# Designing a nanobody against an LpdD-like protein

The target is an LpdD-like chaperone-like domain-containing protein from Paenibacillaceae, possibly just one domain of it.

Target sequence: MSSQKIDSKWSEAIRIRSIRMGVDVAFIVTGGKAHIGAAATAYWSEDGNVRVNALSLPGHREEELAAELATMASRSLRRTVAVVAGLHFEQPTKQDIEAIVAEARNKMKQVLNGESGTTE

Starting nanobody: QVKLEESGGGLVQAGGSLRLSCAASGSTKRIFKLGWFRQAPGKEREFVADILLFFGDTYYADSVKGRFTIYRDNYKNTVYLQMNSLKPEDTAVYYCNAPSISGSGPYWGQGTQVTVSS

In silico complex, binder last:
Amino acid sequence: MSSQKIDSKWSEAIRIRSIRMGVDVAFIVTGGKAHIGAAATAYWSEDGNVRVNALSLPGHREEELAAELATMASRSLRRTVAVVAGLHFEQPTKQDIEAIVAEARNKMKQVLNGESGTTE
Amino acid sequence: QVKLEESGGGLVQAGGSLRLSCAASGSTKRIFKLGWFRQAPGKEREFVADILLFFGDTYYADSVKGRFTIYRDNYKNTVYLQMNSLKPEDTAVYYCNAPSISGSGPYWGQGTQVTVSS
């Protein structure tokens, strides 16, 4: 169930922009007082496995989210994908974090289906 | 450091079922995905299935789609592989895998043997 009507607070707070790099794609994921917190690259290896490298800056914890977004996008597009993520919200509750993660996933699905996004 | 412990392997007749478990312990905050690979004698290790830990999305190799189901316990770092309609071709050592975010290489369990008799 895509429940944009259940919690629209995060729908306007989280944005994804795409940048083409030939046949491949980079995504910029922002929210709140955004600045770069993590980056991930996902790519297909010849064994049929999508592999990911990710890192975060000190004091940031977006690398798991960036890695999952990159994996999802790489699998959907069957291309190499990079994700740069900067999500910074003041003192989120556990429920807020779950909703932020769910909305980031929802936004990526929309972009991959061609419903929203920015070209180069 | 992440430690992966597999269990649930065994001998089963063709058409039967098994459920594998993989328990992750240690520095598990840095893993984003858990999954299964398998290696039959004389063959290369091949992907079976995985699950994204935050999103819950699952992915399967074509050879097991519709027969195997991967899922996790929401409150534990444990992933299960339900294997139904097993075939002799599914005979392999099954390994749990968690890729490393740092790029230092993936974490692997020691493997659990699954043997499907005809």

The site spans helical target residues, including E63, E64, E68, M72, R75 and R105, and strand residues such as V50, V52 and A54. Numbering is sequential along each chain, not by an antibody scheme. All structures and binding effects here are computed, and only experiments could confirm them.

Each variant mutates the nanobody and is compared with the parent, the best design so far.

## 1. F55L

Q: F55 in CDR2 packs against target L65, E68, L69, M72, V101 and R105. Does F55L retain, exceed or fall short of the parent's predicted binding?

A: It falls short, with no reliable pose. Leucine may fill this broad patch less well in this parent.

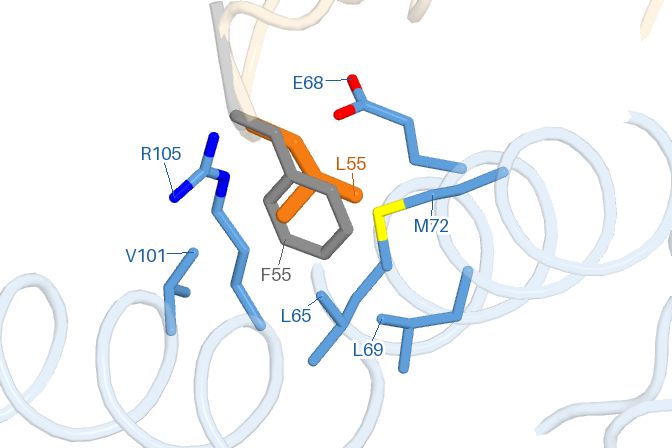
F55L beside target L65, L69 and M72, with the old side chain gray, the new one orange and target residues blue. Throughout, dashed lines are the polar contacts of just the one model drawn; the text goes by what most predictions agree on, which may be fewer bonds.

## 2. D57Y

Q: D57 in CDR2 forms a salt bridge with target R105. What's the likely effect of D57Y?

A: Likely a large loss in binding. The complex cannot be placed with confidence, probably because bulky, neutral tyrosine cannot replace the charge pair.

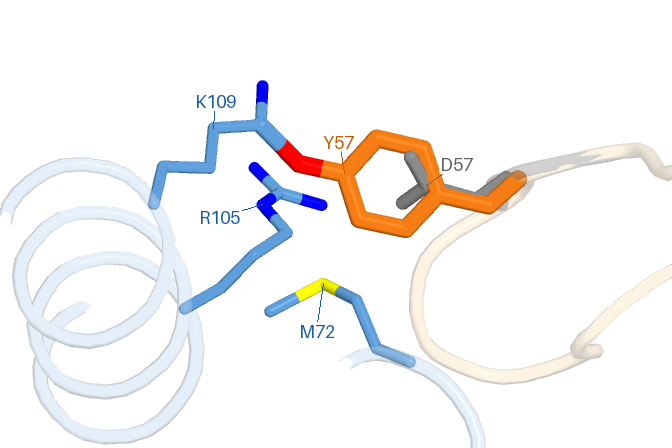
D57Y with target M72, R105 and K109.

## 3. L53P

Q: The backbone of L53 in CDR2 hydrogen-bonds to target E68. Would you expect L53P to loosen the nanobody's hold?

A: Yes, the predicted hold loosens and the pose becomes uncertain. Proline has no backbone NH to donate, a plausible cause.

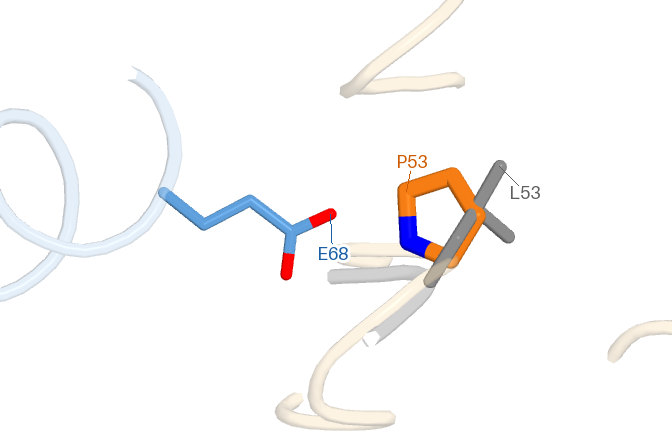
L53P next to target E68.

## 4. D50N/F54Y

Q: In CDR2, D50 pairs with target R75, while F54 lies against target E64, L65 and E68. How does D50N/F54Y compare with the parent?

A: Its predicted binding falls short, and no dependable pose emerges. Either the lost charge or the added hydroxyl could be responsible.

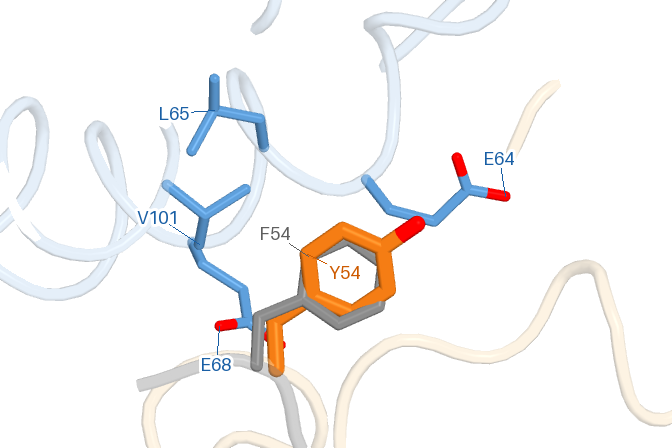
F54Y among target E64, L65, E68 and V101.

## 5. R30S

Q: R30 in CDR1 forms salt bridges with target E63 and E64. What is R30S likely to do?

A: It likely weakens binding, leaving the pose unresolved. Short, neutral serine presumably cannot engage the acidic pair.

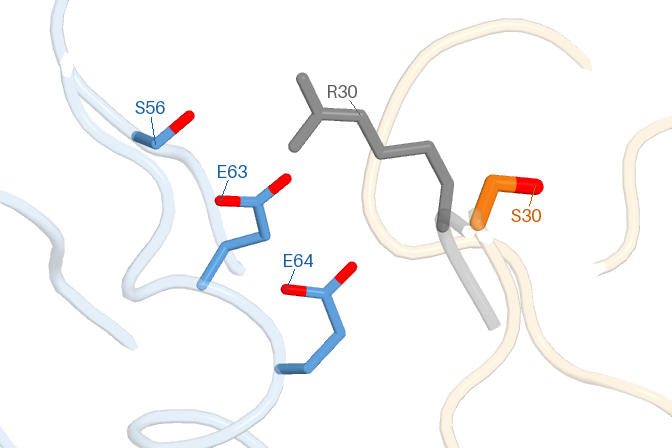
R30S near target E63 and E64.

## 6. F54L

Q: F54 packs against target E64, L65 and E68, and its backbone bonds to E68. Would you expect F54L to loosen the hold?

A: No, it is predicted to tighten it, and this variant becomes the parent. L54 keeps the same contacts. Nanobody S102 gains a backbone-to-backbone hydrogen bond with target A54, while framework F37 leaves target N49. The smaller side chain may let the loops settle better.

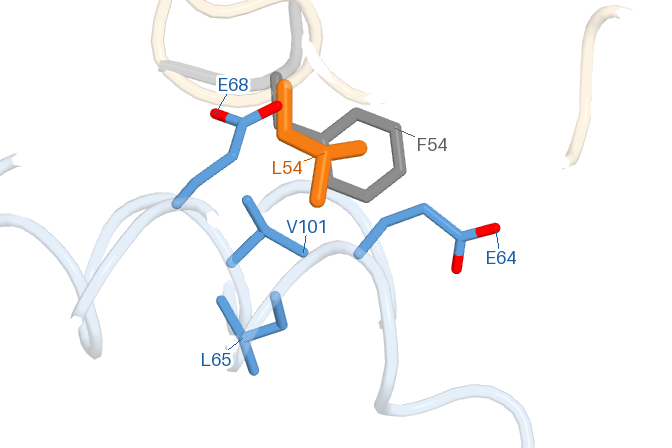
F54L with target E64, L65, E68 and V101.

## 7. F55W/Y59M

Q: F55 covers the patch around target L69 and M72, and Y59 in CDR2 rests on target W44 and R75. Does F55W/Y59M retain, exceed or fall short of the parent's predicted binding?

A: It falls far short and has no trustworthy pose. Tryptophan may crowd the patch, or methionine may poorly replace tyrosine's flat ring.

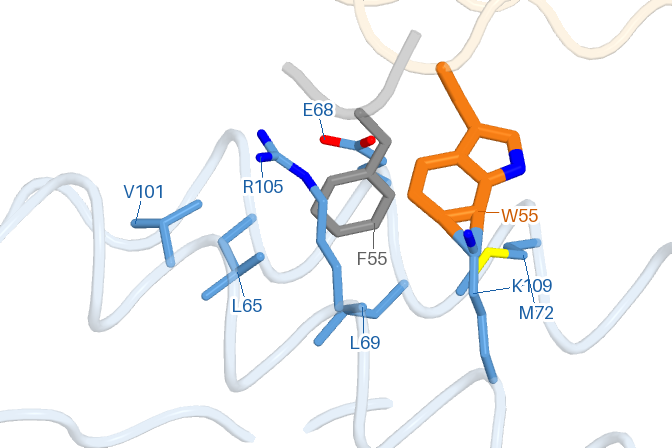
F55W beside target L65, L69, M72 and R105.

## 8. D50L/L52I

Q: D50 pairs with target R75, and L52 in CDR2 packs against target E68 and T71. What's the likely effect of D50L/L52I?

A: Likely a large loss, with no clear binding arrangement. Both variants that remove D50's charge fare worse, suggesting that the salt bridge matters, but each carries a second mutation.

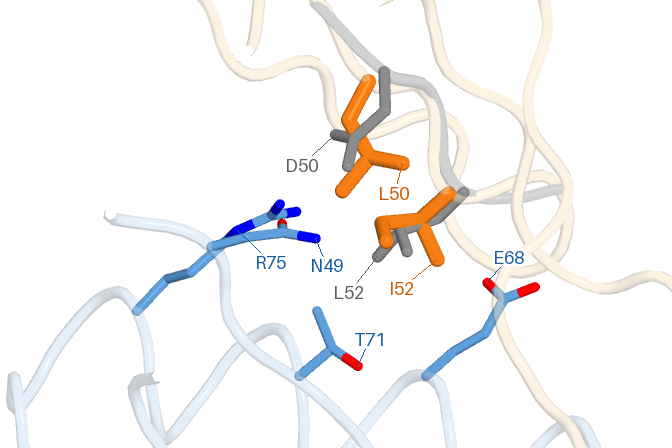
D50L/L52I laid onto the earlier design's pose, with target E68, T71 and R75.

## 9. L52Y/L53M

Q: L52 touches target E68 and T71, and L53 bonds to E68 through its backbone. Would you expect L52Y/L53M to loosen the hold?

A: Yes, the modelled hold loosens greatly and the placement is uncertain. Tyrosine may be too bulky against the helix, though methionine could contribute.

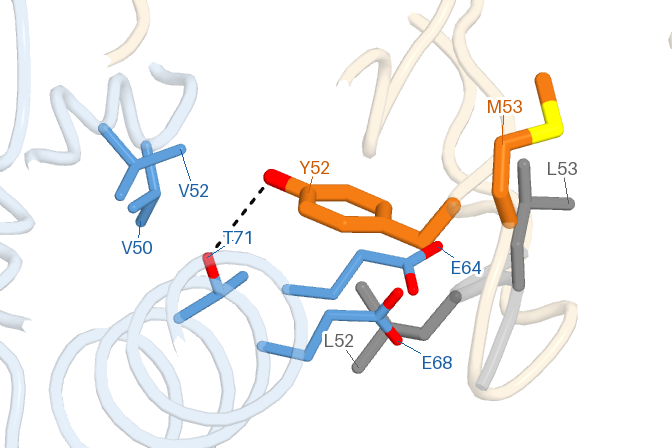
L52Y/L53M near target V52, E68 and T71.

## 10. L53P/Y59F

Q: L53 makes its backbone bond to target E68, and Y59 contacts target W44 and R75. How does L53P/Y59F compare with the parent?

A: Its predicted binding falls short. P53 only grazes E68, and F59 keeps R75 but not W44. Nanobody F37 regains target N49, but F32 loses target E68 and I101 loses target A54 and E63. The missing backbone bond fits the earlier L53P result, although Y59F may share the cost.

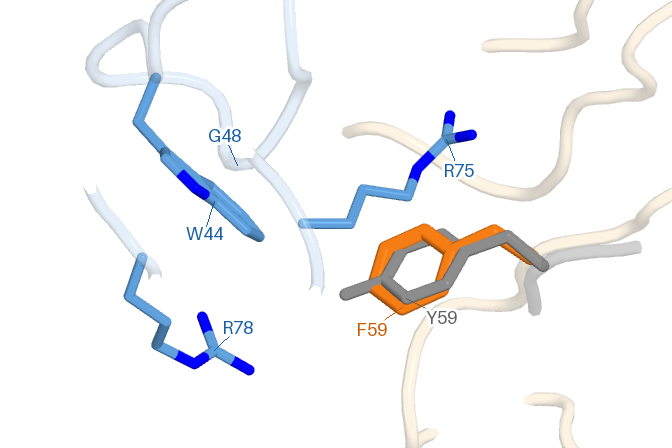
Y59F with target W44, R75 and R78.

## 11. F55N

Q: F55 packs against target L65, L69, M72, V101 and their charged neighbors. What is F55N likely to do?

A: It likely weakens binding sharply, and no convincing pose remains. A small polar amide seems a poor match for this largely hydrophobic surface.

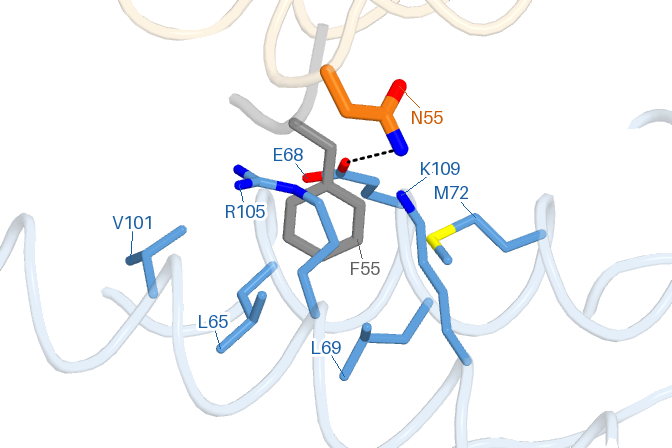
F55N facing target L65, L69, M72 and V101.

## 12. F32Y/F55L

Q: F32 in CDR1 touches target V52, E64, A67 and E68, while F55 covers the patch around target M72. Would you expect F32Y/F55L to loosen the hold?

A: No, the predicted hold tightens, making this the new parent. Y32 keeps V52 and E68. L55 packs against target E68, L69, M72 and R105, and its backbone now bonds to R105 as well as E68. Nanobody S102 loses its bonds to target A54 and E63.

F55L alone loses ground in the starting design, so its effect may depend on L54 or Y32, or Y32 may supply the gain.

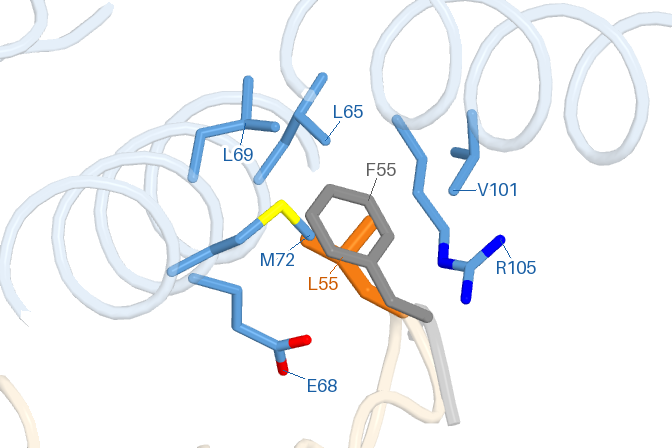
F55L with target E68, L69, M72 and R105.

## 13. I31T/K33R

Q: In CDR1, I31 has no stable target contact. K33 hydrogen-bonds to target N49 and the V50 backbone, close to the like charge of target R75. Does I31T/K33R retain, exceed or fall short of the parent's predicted binding?

A: It exceeds it and is carried forward. T31 also makes no lasting contact, and R33 keeps the V50 bond and stays near R75 but loses N49. Nanobody Y32 gains target A67, and S102 bonds to the target A54 backbone. The benefit may be indirect, and neither mutation can be credited alone.

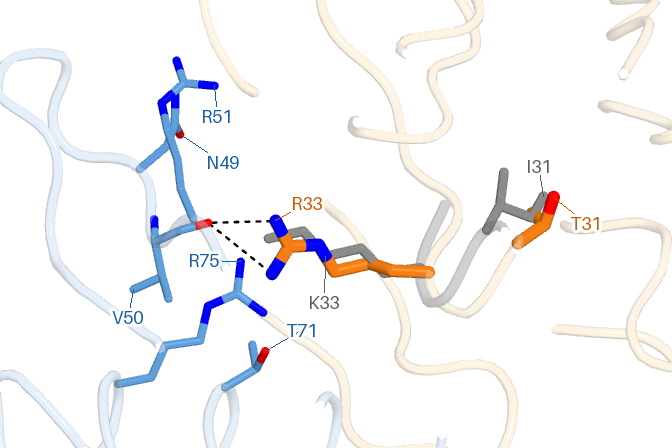
I31T/K33R with target N49, V50 and R75.

## 14. S102M

Q: S102 in CDR3 hydrogen-bonds to target E63 and the A54 backbone. What's the likely effect of S102M?

A: Likely a large loss in binding. M102 merely brushes A54, and nanobody I101 loses its packing there. A long, nonpolar side chain apparently cannot stand in for serine's hydrogen bonding.

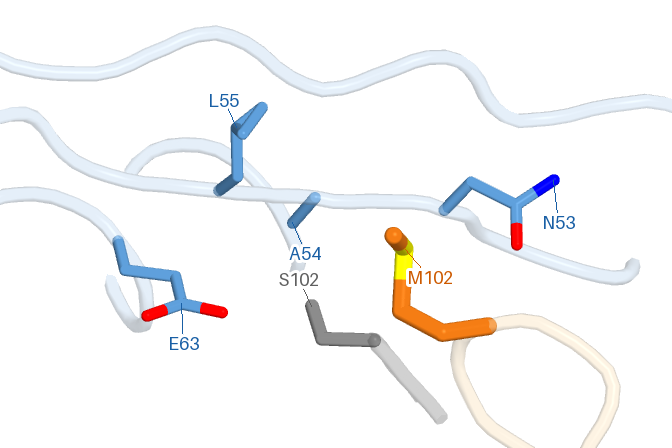
S102M near target A54 and E63.

## 15. L55I/S100Y

Q: L55 packs against target E68, L69, M72 and R105, while S100 in CDR3 scarcely reaches target V52. Would you expect L55I/S100Y to loosen the hold?

A: Yes, it is predicted to loosen. I55 keeps both backbone bonds but loses L69, and Y100 finds no stable contact. Isoleucine's branching may fit less well, or tyrosine may disturb CDR3.

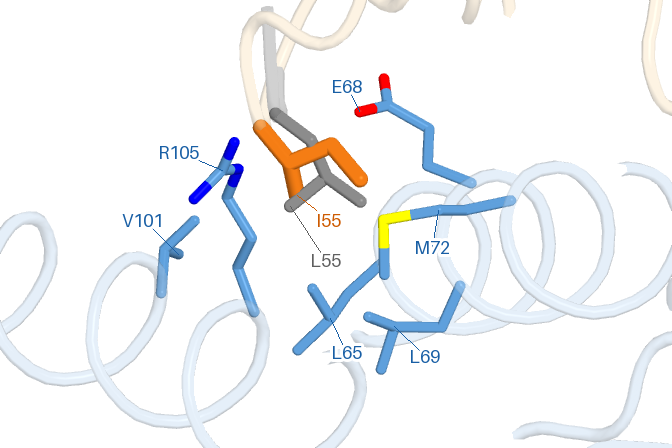
L55I with target E68, L69, M72 and R105.

## 16. S102N/S104T

Q: S102 bonds to target A54 and E63, whereas S104 in CDR3 makes no consistent contact. How does S102N/S104T compare with the parent?

A: It roughly retains the predicted binding, and the parent stays. N102 keeps the bond to the A54 backbone and trades E63 for a backbone bond to target N53. T104 makes no steady contact, and nanobody I101 loses A54. Unlike methionine, polar asparagine seems able to substitute here.

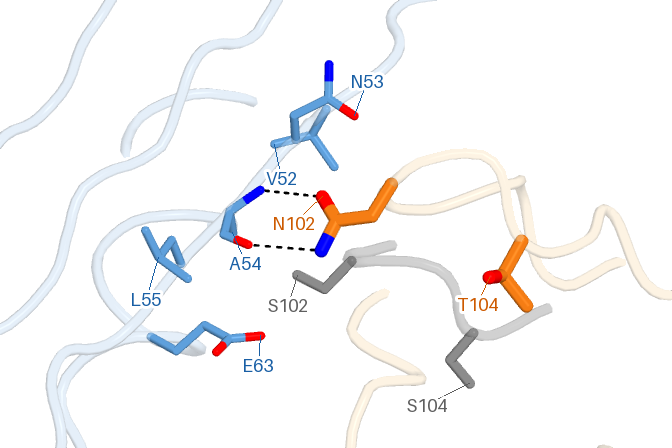
S102N/S104T with target N53, A54 and E63.

## 17. R30S/T31I

Q: R30 forms a salt bridge with target E63, and T31 has no stable contact. What is R30S/T31I likely to do?

A: It likely causes a large loss, with no credible pose. This agrees with R30S alone, although restoring I31 may add to the damage.

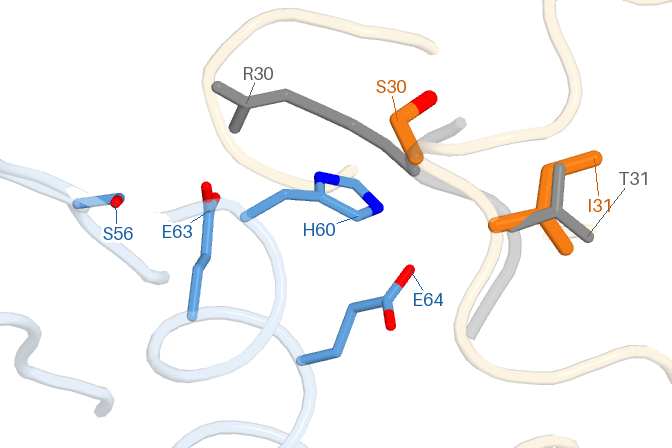
R30S/T31I near target E63 and E64.

## The best design

Variant 13 is the best overall, carrying I31T/F32Y/K33R/F54L/F55L. Its predicted binding is far better than that of the starting nanobody, and its modelled interface is moderately confident.

Final sequence: QVKLEESGGGLVQAGGSLRLSCAASGSTKRTYRLGWFRQAPGKEREFVADILLLLGDTYYADSVKGRFTIYRDNYKNTVYLQMNSLKPEDTAVYYCNAPSISGSGPYWGQGTQVTVSS

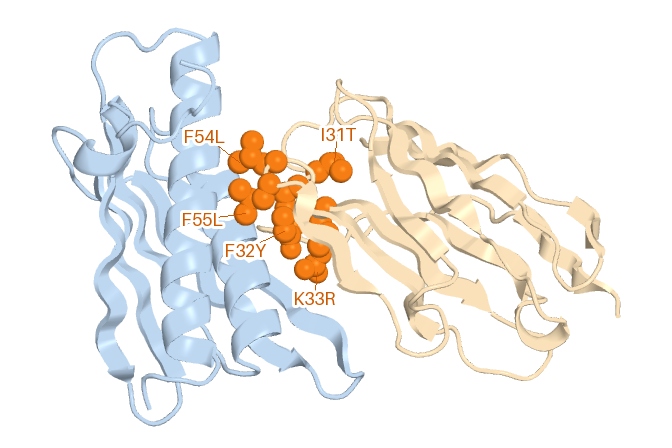
The whole final complex, with the target pale blue, the nanobody pale orange and side chains that differ from the start as orange spheres.

## What this target wants from a binder

The predictions favor complementary charges: nanobody R30 against target E63, D57 against target R105 and K109, and, less directly tested, D50 against target R75.

They also favor a CDR2 backbone that hydrogen-bonds to target E68 through positions 53 to 55. Leucines at 52, 54 and 55 pack against the helical surface, with L55 covering target L69 and M72, though leucine there appears to depend on its neighbors. Aromatic Y32 lies against target V52, A67 and E68, and Y59 against target R75, while R33 bonds to the target V50 backbone. Position 102 suits a small polar side chain that can bond to the target A54 backbone.

The predictions argue against neutralizing the salt bridges, or placing proline at 53, asparagine at 55 or methionine at 102. Bulkier aromatics at 52 and 55 also look unfavorable, though they appear only alongside other mutations.